The target is an ester cyclase from Sphingomonadaceae.

Target sequence: MSAPALAGPAENSETGKRVFLEKMGQGRFDRLDEIYGPGFVAHGVDRSYTLDEDNASGKEWRRAVPDLKVEVLRTVAEGDFVAVYWHASGTNSVAAAGLPGLGGKAAMDGMTFFRFENGRIVEEWSVMDIATMMRQLAPPPKP

Starting binder sequence: SREELYRRAQQFLLDVQQMALELIKRAPADAADAVLRFIARPYIEAVAARDEIKTSDDPEAGARRFNAVYREFERRR

Computed backbone of the complex, before any changes:
Amino acid sequence: MSAPALAGPAENSETGKRVFLEKMGQGRFDRLDEIYGPGFVAHGVDRSYTLDEDNASGKEWRRAVPDLKVEVLRTVAEGDFVAVYWHASGTNSVAAAGLPGLGGKAAMDGMTFFRFENGRIVEEWSVMDIATMMRQLAPPPKP
Amino acid sequence: SREELYRRAQQFLLDVQQMALELIKRAPADAADAVLRFIARPYIEAVAARDEIKTSDDPEAGARRFNAVYREFERRR
Repeated sequence: MSAPALAGPAENSETGKRVFLEKMGQGRFDRLDEIYGPGFVAHGVDRSYTLDEDNASGKEWRRAVPDLKVEVLRTVAEGDFVAVYWHASGTNSVAAAGLPGLGGKAAMDGMTFFRFENGRIVEEWSVMDIATMMRQLAPPPKP
Repeated sequence: SREELYRRAQQFLLDVQQMALELIKRAPADAADAVLRFIARPYIEAVAARDEIKTSDDPEAGARRFNAVYREFERRR
């Protein structure tokens, strides 16, 4: 009896989790060829981003929140897609990534969809509850 | 134009994903996986319709298909 051949949805789910647990949670930007495929694009609100731009953004978030902790709450694989519901938290002690760096507690939930080809991520859509976090981090209104 | 329809489809996918985030945040713990699958299925179909907008001879047909997928999602939620 051979070991099960693990392909498709289950392996895609594990690869998707690595974005949050390794790249974002541990600052591991040295294994991206195991995660992302050629032609990767991340879709944002205003425009789409290349892998280099997405990585630069991630590094800015880690600079703003040096104790960043990312948890994967749920994953679901469906066809070539993986949906990830995640939570990020830490202390915003540095002014970066559009965050004020006032020492406030930062926390937000997010949801990311990944589309896979050949076991690698080629397309990403992410949303997160950033507005609530930004209000919590902003200086109090002046009287 | 085809590019404008594609861009609108991309923004709409993100908008629906934002609503889906609010839904999953309120879901009971024992229903969370089911809610996430409920969101993912029409999302996959909508992405396929978006791709039709980009590649087909009739991008308006792709746009109509895209809108139909998301009207059905909204009706069911």

All structures here, and all verdicts on whether binding rises, falls or holds, are computed rather than measured.

## Variant 1

Q: Suppose the starting binder carried L14I. Would it become a poorer binder of the target?

A: No, it is predicted to bind about as well. L14, on the binder's first helix, rests against target G44 and W125, whereas isoleucine only grazes target V45. Those leucine contacts seem dispensable, and the starting design remains the current lead.

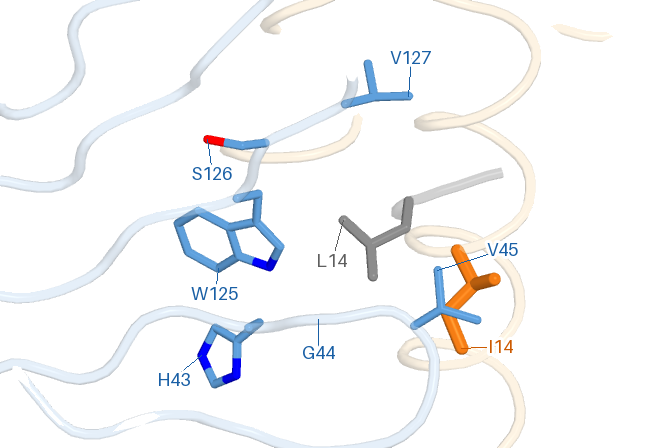
L14I beside target H43, G44, V45 and W125, with the old side chain gray, the new one orange and target residues blue. Only one of the repeated predictions is pictured each time, with dashes for its possible hydrogen bonds; only those that persist from model to model count as bonds in the text.

## Variant 2

Q: Does L13A/R50Y tend to improve or spoil binding?

A: It is predicted to spoil it badly. In the current lead, L13 touches target W125, while R50, on the second helix, forms a salt bridge with target E123 and lies near the like-charged target R115. The variant cannot be placed reliably on the target, so its contacts are unknown and neither mutation can be singled out. Both are dropped.

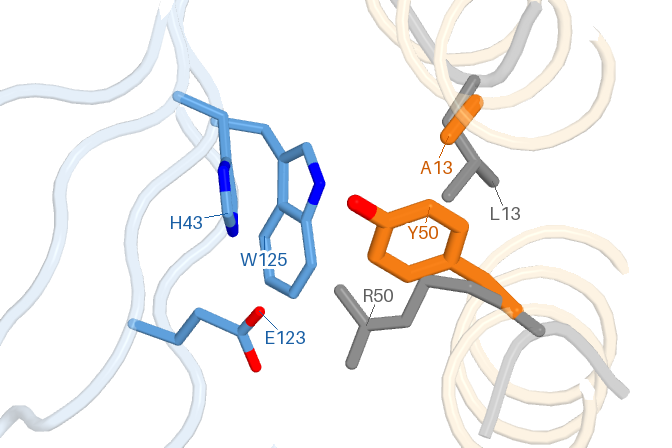
L13A/R50Y laid onto the current lead's pose, near target H43, E123 and W125.

## Variant 3

Q: What's the verdict on L14F?

A: Neutral, with predicted binding essentially unchanged. The ring keeps leucine's contacts with target G44 and W125 and adds target H43, V45 and V127. Since neither fewer nor more contacts matter, position 14 appears tolerant of different hydrophobic shapes. L14 stays.

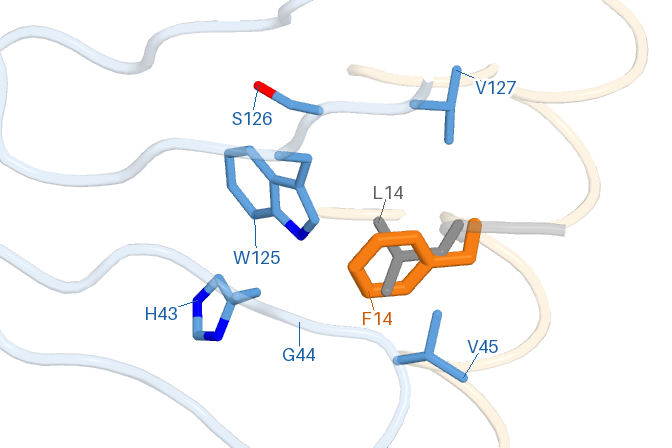
L14F among target H43, G44, V45, W125 and V127.

## Variant 4

Q: Would Q17F/I44Y make this a poorer binder?

A: Yes, a poorer one in the prediction. Q17, on the first helix, hydrogen-bonds to the backbone of target M111 and W125. Phenylalanine still lies against target F113, W125 and V127, but its ring cannot make those bonds. On the second helix, Y44 keeps isoleucine's contact with target F81 and loses target E78. Either mutation could be responsible, and neither is kept.

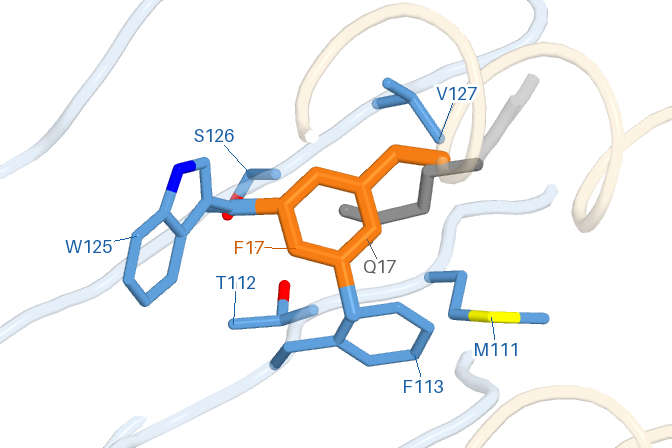
Q17F with target M111, F113, W125 and V127.

## Variant 5

Q: Could you tell me whether Q18I helps or harms binding?

A: It seems to do neither in the model. Q18, on the first helix, only brushes target V127 and M128, while isoleucine settles against V127. A hydrophobic contact at this apparently peripheral spot seems to be worth little, so Q18 stays.

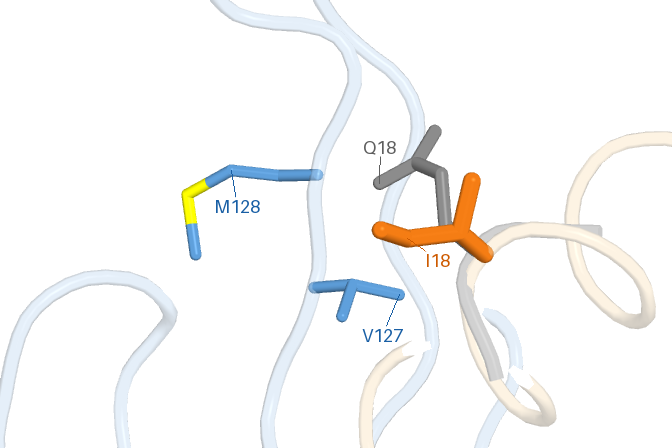
Q18I next to target V127 and M128.

## Variant 6

Q: What's the verdict on Q10K/Q17F?

A: Unfavorable, with weaker predicted binding. On the first helix, Q10 touches and hydrogen-bonds to target H43, whereas lysine bonds to target S48 instead. F17 spreads across target M111 to F113 and W125 to V127, again without glutamine's backbone bonds. Both Q17F variants fare worse, which suggests those bonds matter, though each carries a second mutation. The current lead stands.

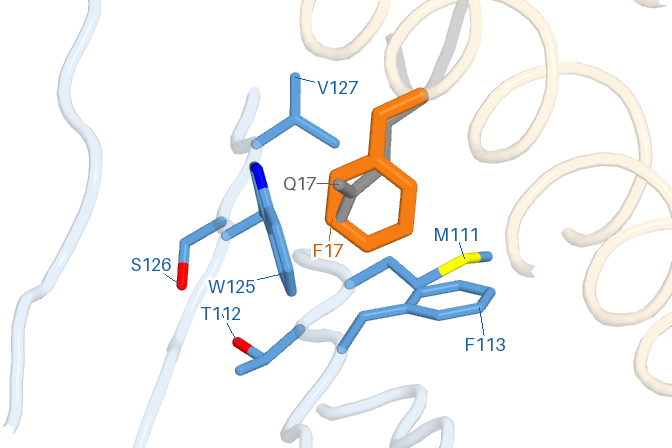
Q17F between target M111 to F113 and W125 to V127.

## Variant 7

Q: Suppose A32S/R50L were present. Would binding suffer?

A: Yes, it is expected to weaken. A32, on the second helix, touches target R74, and R50 pairs with target E123. Neither replacement keeps a stable hold on the target, and binder Q17 also loses its bond to the backbone of target M111. The cost cannot be assigned to one mutation, and the pair is set aside.

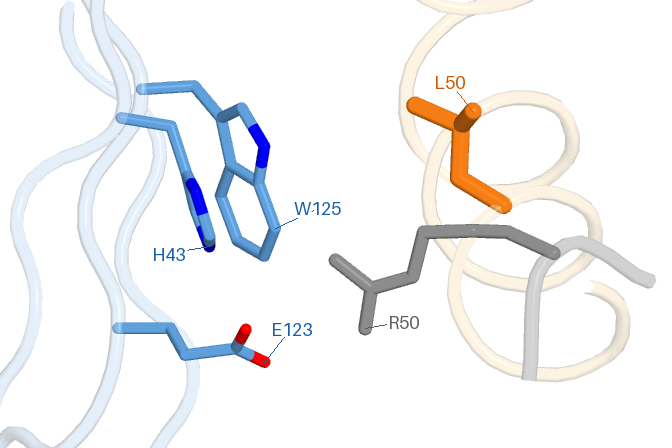
R50L near target H43, E123 and W125.

## Variant 8

Q: Does L13A/L21V tend to strengthen or weaken binding?

A: It is predicted to weaken it. L21, on the first helix, nestles among target Y85, D109, G110, M111, V127 and M128, but the shorter valine hardly reaches M111. A13 loses leucine's contact with target W125, and the whole binder shifts. Lost hydrophobic packing is a plausible cause, though the two mutations cannot be separated. Both leucines stay.

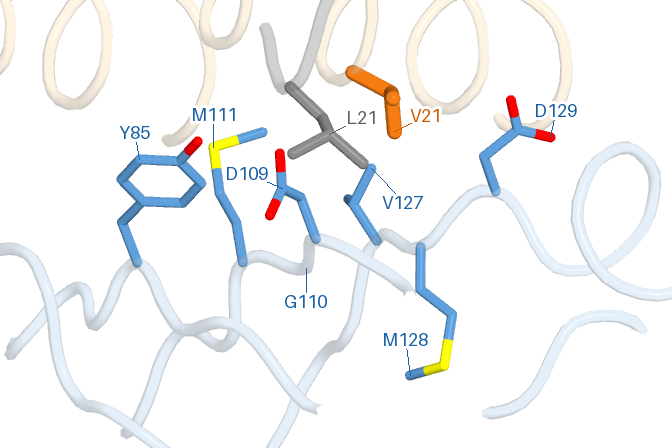
L21V with target Y85, D109 to M111, V127 and M128.

## Variant 9

Q: What's the verdict on A40M/R50L?

A: Very favorable, with a large predicted gain. A40, midway along the second helix, touches only target F113. The long, flexible methionine also reaches target V76, E78, F81, V82 and A83, apparently filling space on the target's strands that alanine leaves empty.

L50 gives up the salt bridge to target E123 and makes no lasting contact, but it also removes a positive charge near target R115. Elsewhere, binder Q10 gains a hydrogen bond to target W125. Neither mutation is tested alone, so the credit belongs to the pair, which is carried forward in the new current lead.

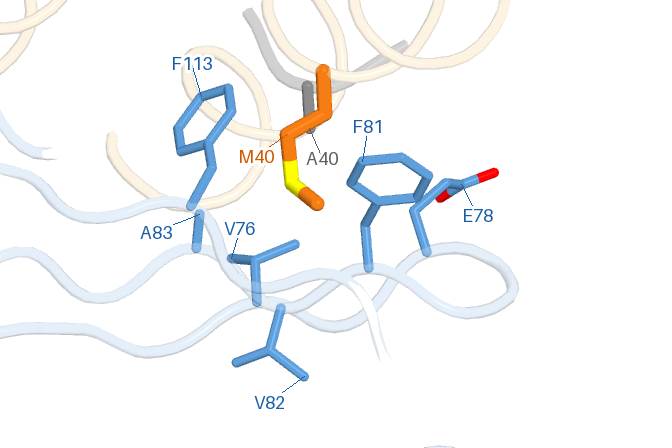
A40M among target V76, E78, F81, V82, A83 and F113.

## Variant 10

Q: Suppose V47I were added to the current lead. Would it become a poorer binder?

A: Yes, a far poorer one by prediction. Valine and isoleucine at this second-helix position both contact target F81 and W125, so the contacts do not explain the drop. Possibly there is no room for an extra methyl group against these rings. V47 stays.

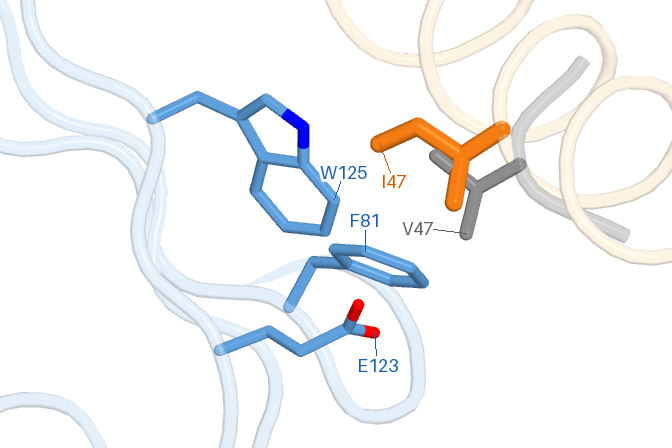
V47I with target F81, E123 and W125.

## Variant 11

Q: Could you tell me whether I44F improves or spoils binding?

A: It tends to spoil it in the model. I44 lies against target E78 and F81. Phenylalanine keeps F81 but trades E78 for target F113 and W125, while binder Q10 loses its hydrogen bonds to target H43 and W125. A ring here may disturb the fit, which would also agree with the variant containing I44Y. I44 stays.

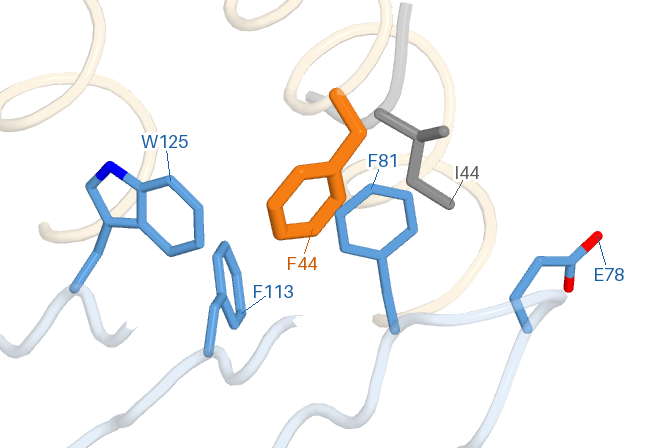
I44F among target E78, F81, F113 and W125.

## Variant 12

Q: What's the verdict on Y43F?

A: Neutral, as computed binding holds steady. Y43, on the second helix, rests against target F113 and W125. Phenylalanine keeps both and adds target F81, suggesting that the ring suits this aromatic patch and the hydroxyl matters little. Y43 is retained.

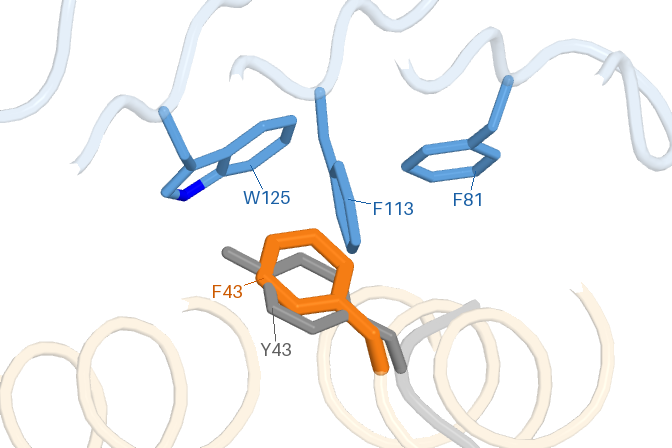
Y43F beside target F81, F113 and W125.

## Variant 13

Q: Would the binder be any poorer with K25R/A29E?

A: No, it is predicted to be about as good as before. K25, on the first helix, touches target Y85 and forms a salt bridge with target D129, whereas arginine pairs with target D109. In the loop between the helices, A29 only skims target R74, and glutamate forms a salt bridge with it. Exposed charge pairs often yield little because water competes for them, which may apply here. Neither mutation is kept.

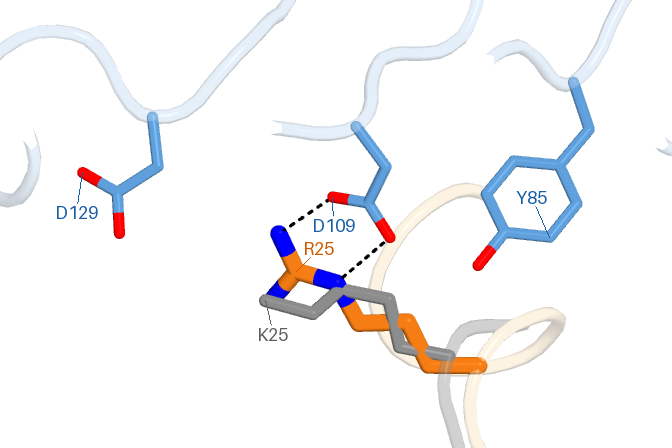
K25R near target Y85, D109 and D129.

## Variant 14

Q: Does L13M tend to help or hurt binding?

A: It is predicted to hurt. L13 only grazes target W125 in the current lead, and methionine makes fuller contact, although binder Q18 loses touch with target V127. These contacts offer no clear reason for the decline. L13 stays.

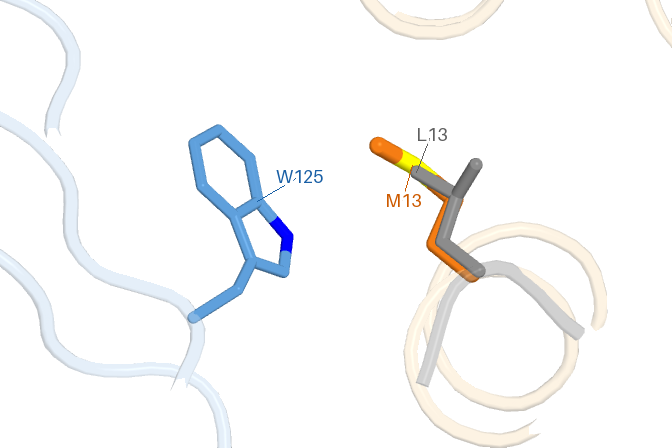
L13M beside target W125.

## Variant 15

Q: What's the verdict on L36I?

A: Neutral, with no clear change in predicted binding. L36, on the second helix, sits against target V76 and M111. Isoleucine keeps both and adds target R74, so either branched hydrophobic side chain seems to serve. The current lead keeps L36.

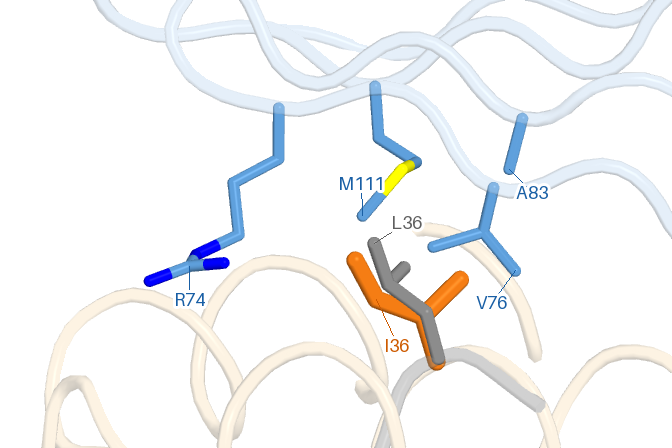
L36I among target R74, V76, A83 and M111.

## Variant 16

Q: Suppose Q17E were present. Would this become a poorer binder?

A: No, it is predicted to be a better one. Q17 hydrogen-bonds to the backbone of target M111 and W125. Glutamate bonds to the backbone of target T112 and F113 instead, keeps its contacts with target M111, F113, W125 and V127, and adds T112 and S126. A carboxylate is a strong acceptor for backbone NH groups, which may explain the gain and fits the weaker showing of both phenylalanine variants. Q17E is carried forward.

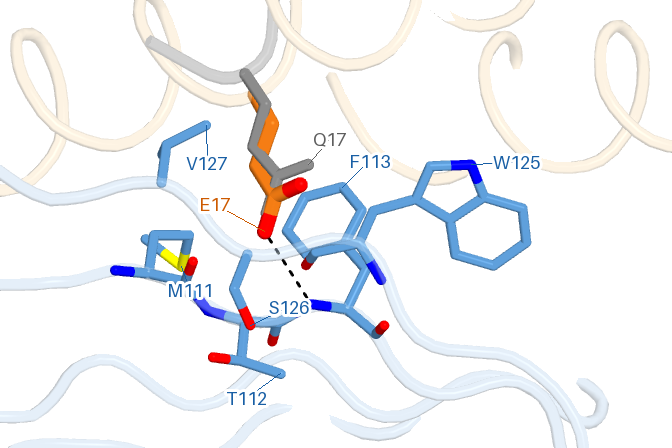
Q17E between target M111 to F113 and W125 to V127.

## The resulting design

The best design overall carries Q17E/A40M/R50L. It is predicted to bind far better than the starting design, and its interface is modelled with confidence.

Final binder sequence: SREELYRRAQQFLLDVEQMALELIKRAPADAADAVLRFIMRPYIEAVAALDEIKTSDDPEAGARRFNAVYREFERRR

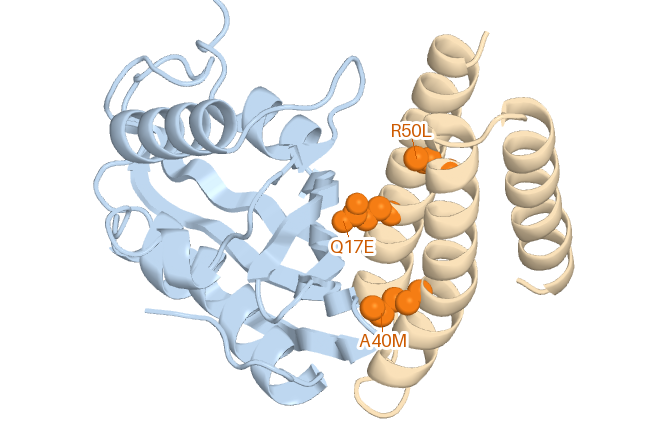
The whole final complex, with the target pale blue, the binder pale orange and the side chains that differ from the start as orange spheres.

## What this target wants

The predictions favor two helices laying mostly hydrophobic side chains across the target's strands, with a glutamate at binder position 17 bonding to the backbone of target T112 and F113. They favor methionine at 40, reaching from target V76 to F113, together with leucine at 50, although these are only assessed as a pair.

Around target F81, F113 and W125, the preferred binder residues are valine at 47, isoleucine at 44 and either tyrosine or phenylalanine at 43. The best models also keep leucines at 13 and 21, and leucine or isoleucine at 36. At the edges, binder Q10 bonds to target H43 and W125, K25 pairs with target D109 and D129, D33 with target R74, and R37 and R41 with target E78, though none of these is tested alone.

The predictions argue against V47I most sharply among single mutations, and also against I44F and L13M. Phenylalanine at 17 and smaller side chains at 13 or 21 look unpromising too, though they appear only in double mutants. Extra contacts at 14, 18 or 29 bring no predicted gain, so touching more of this target is not enough by itself.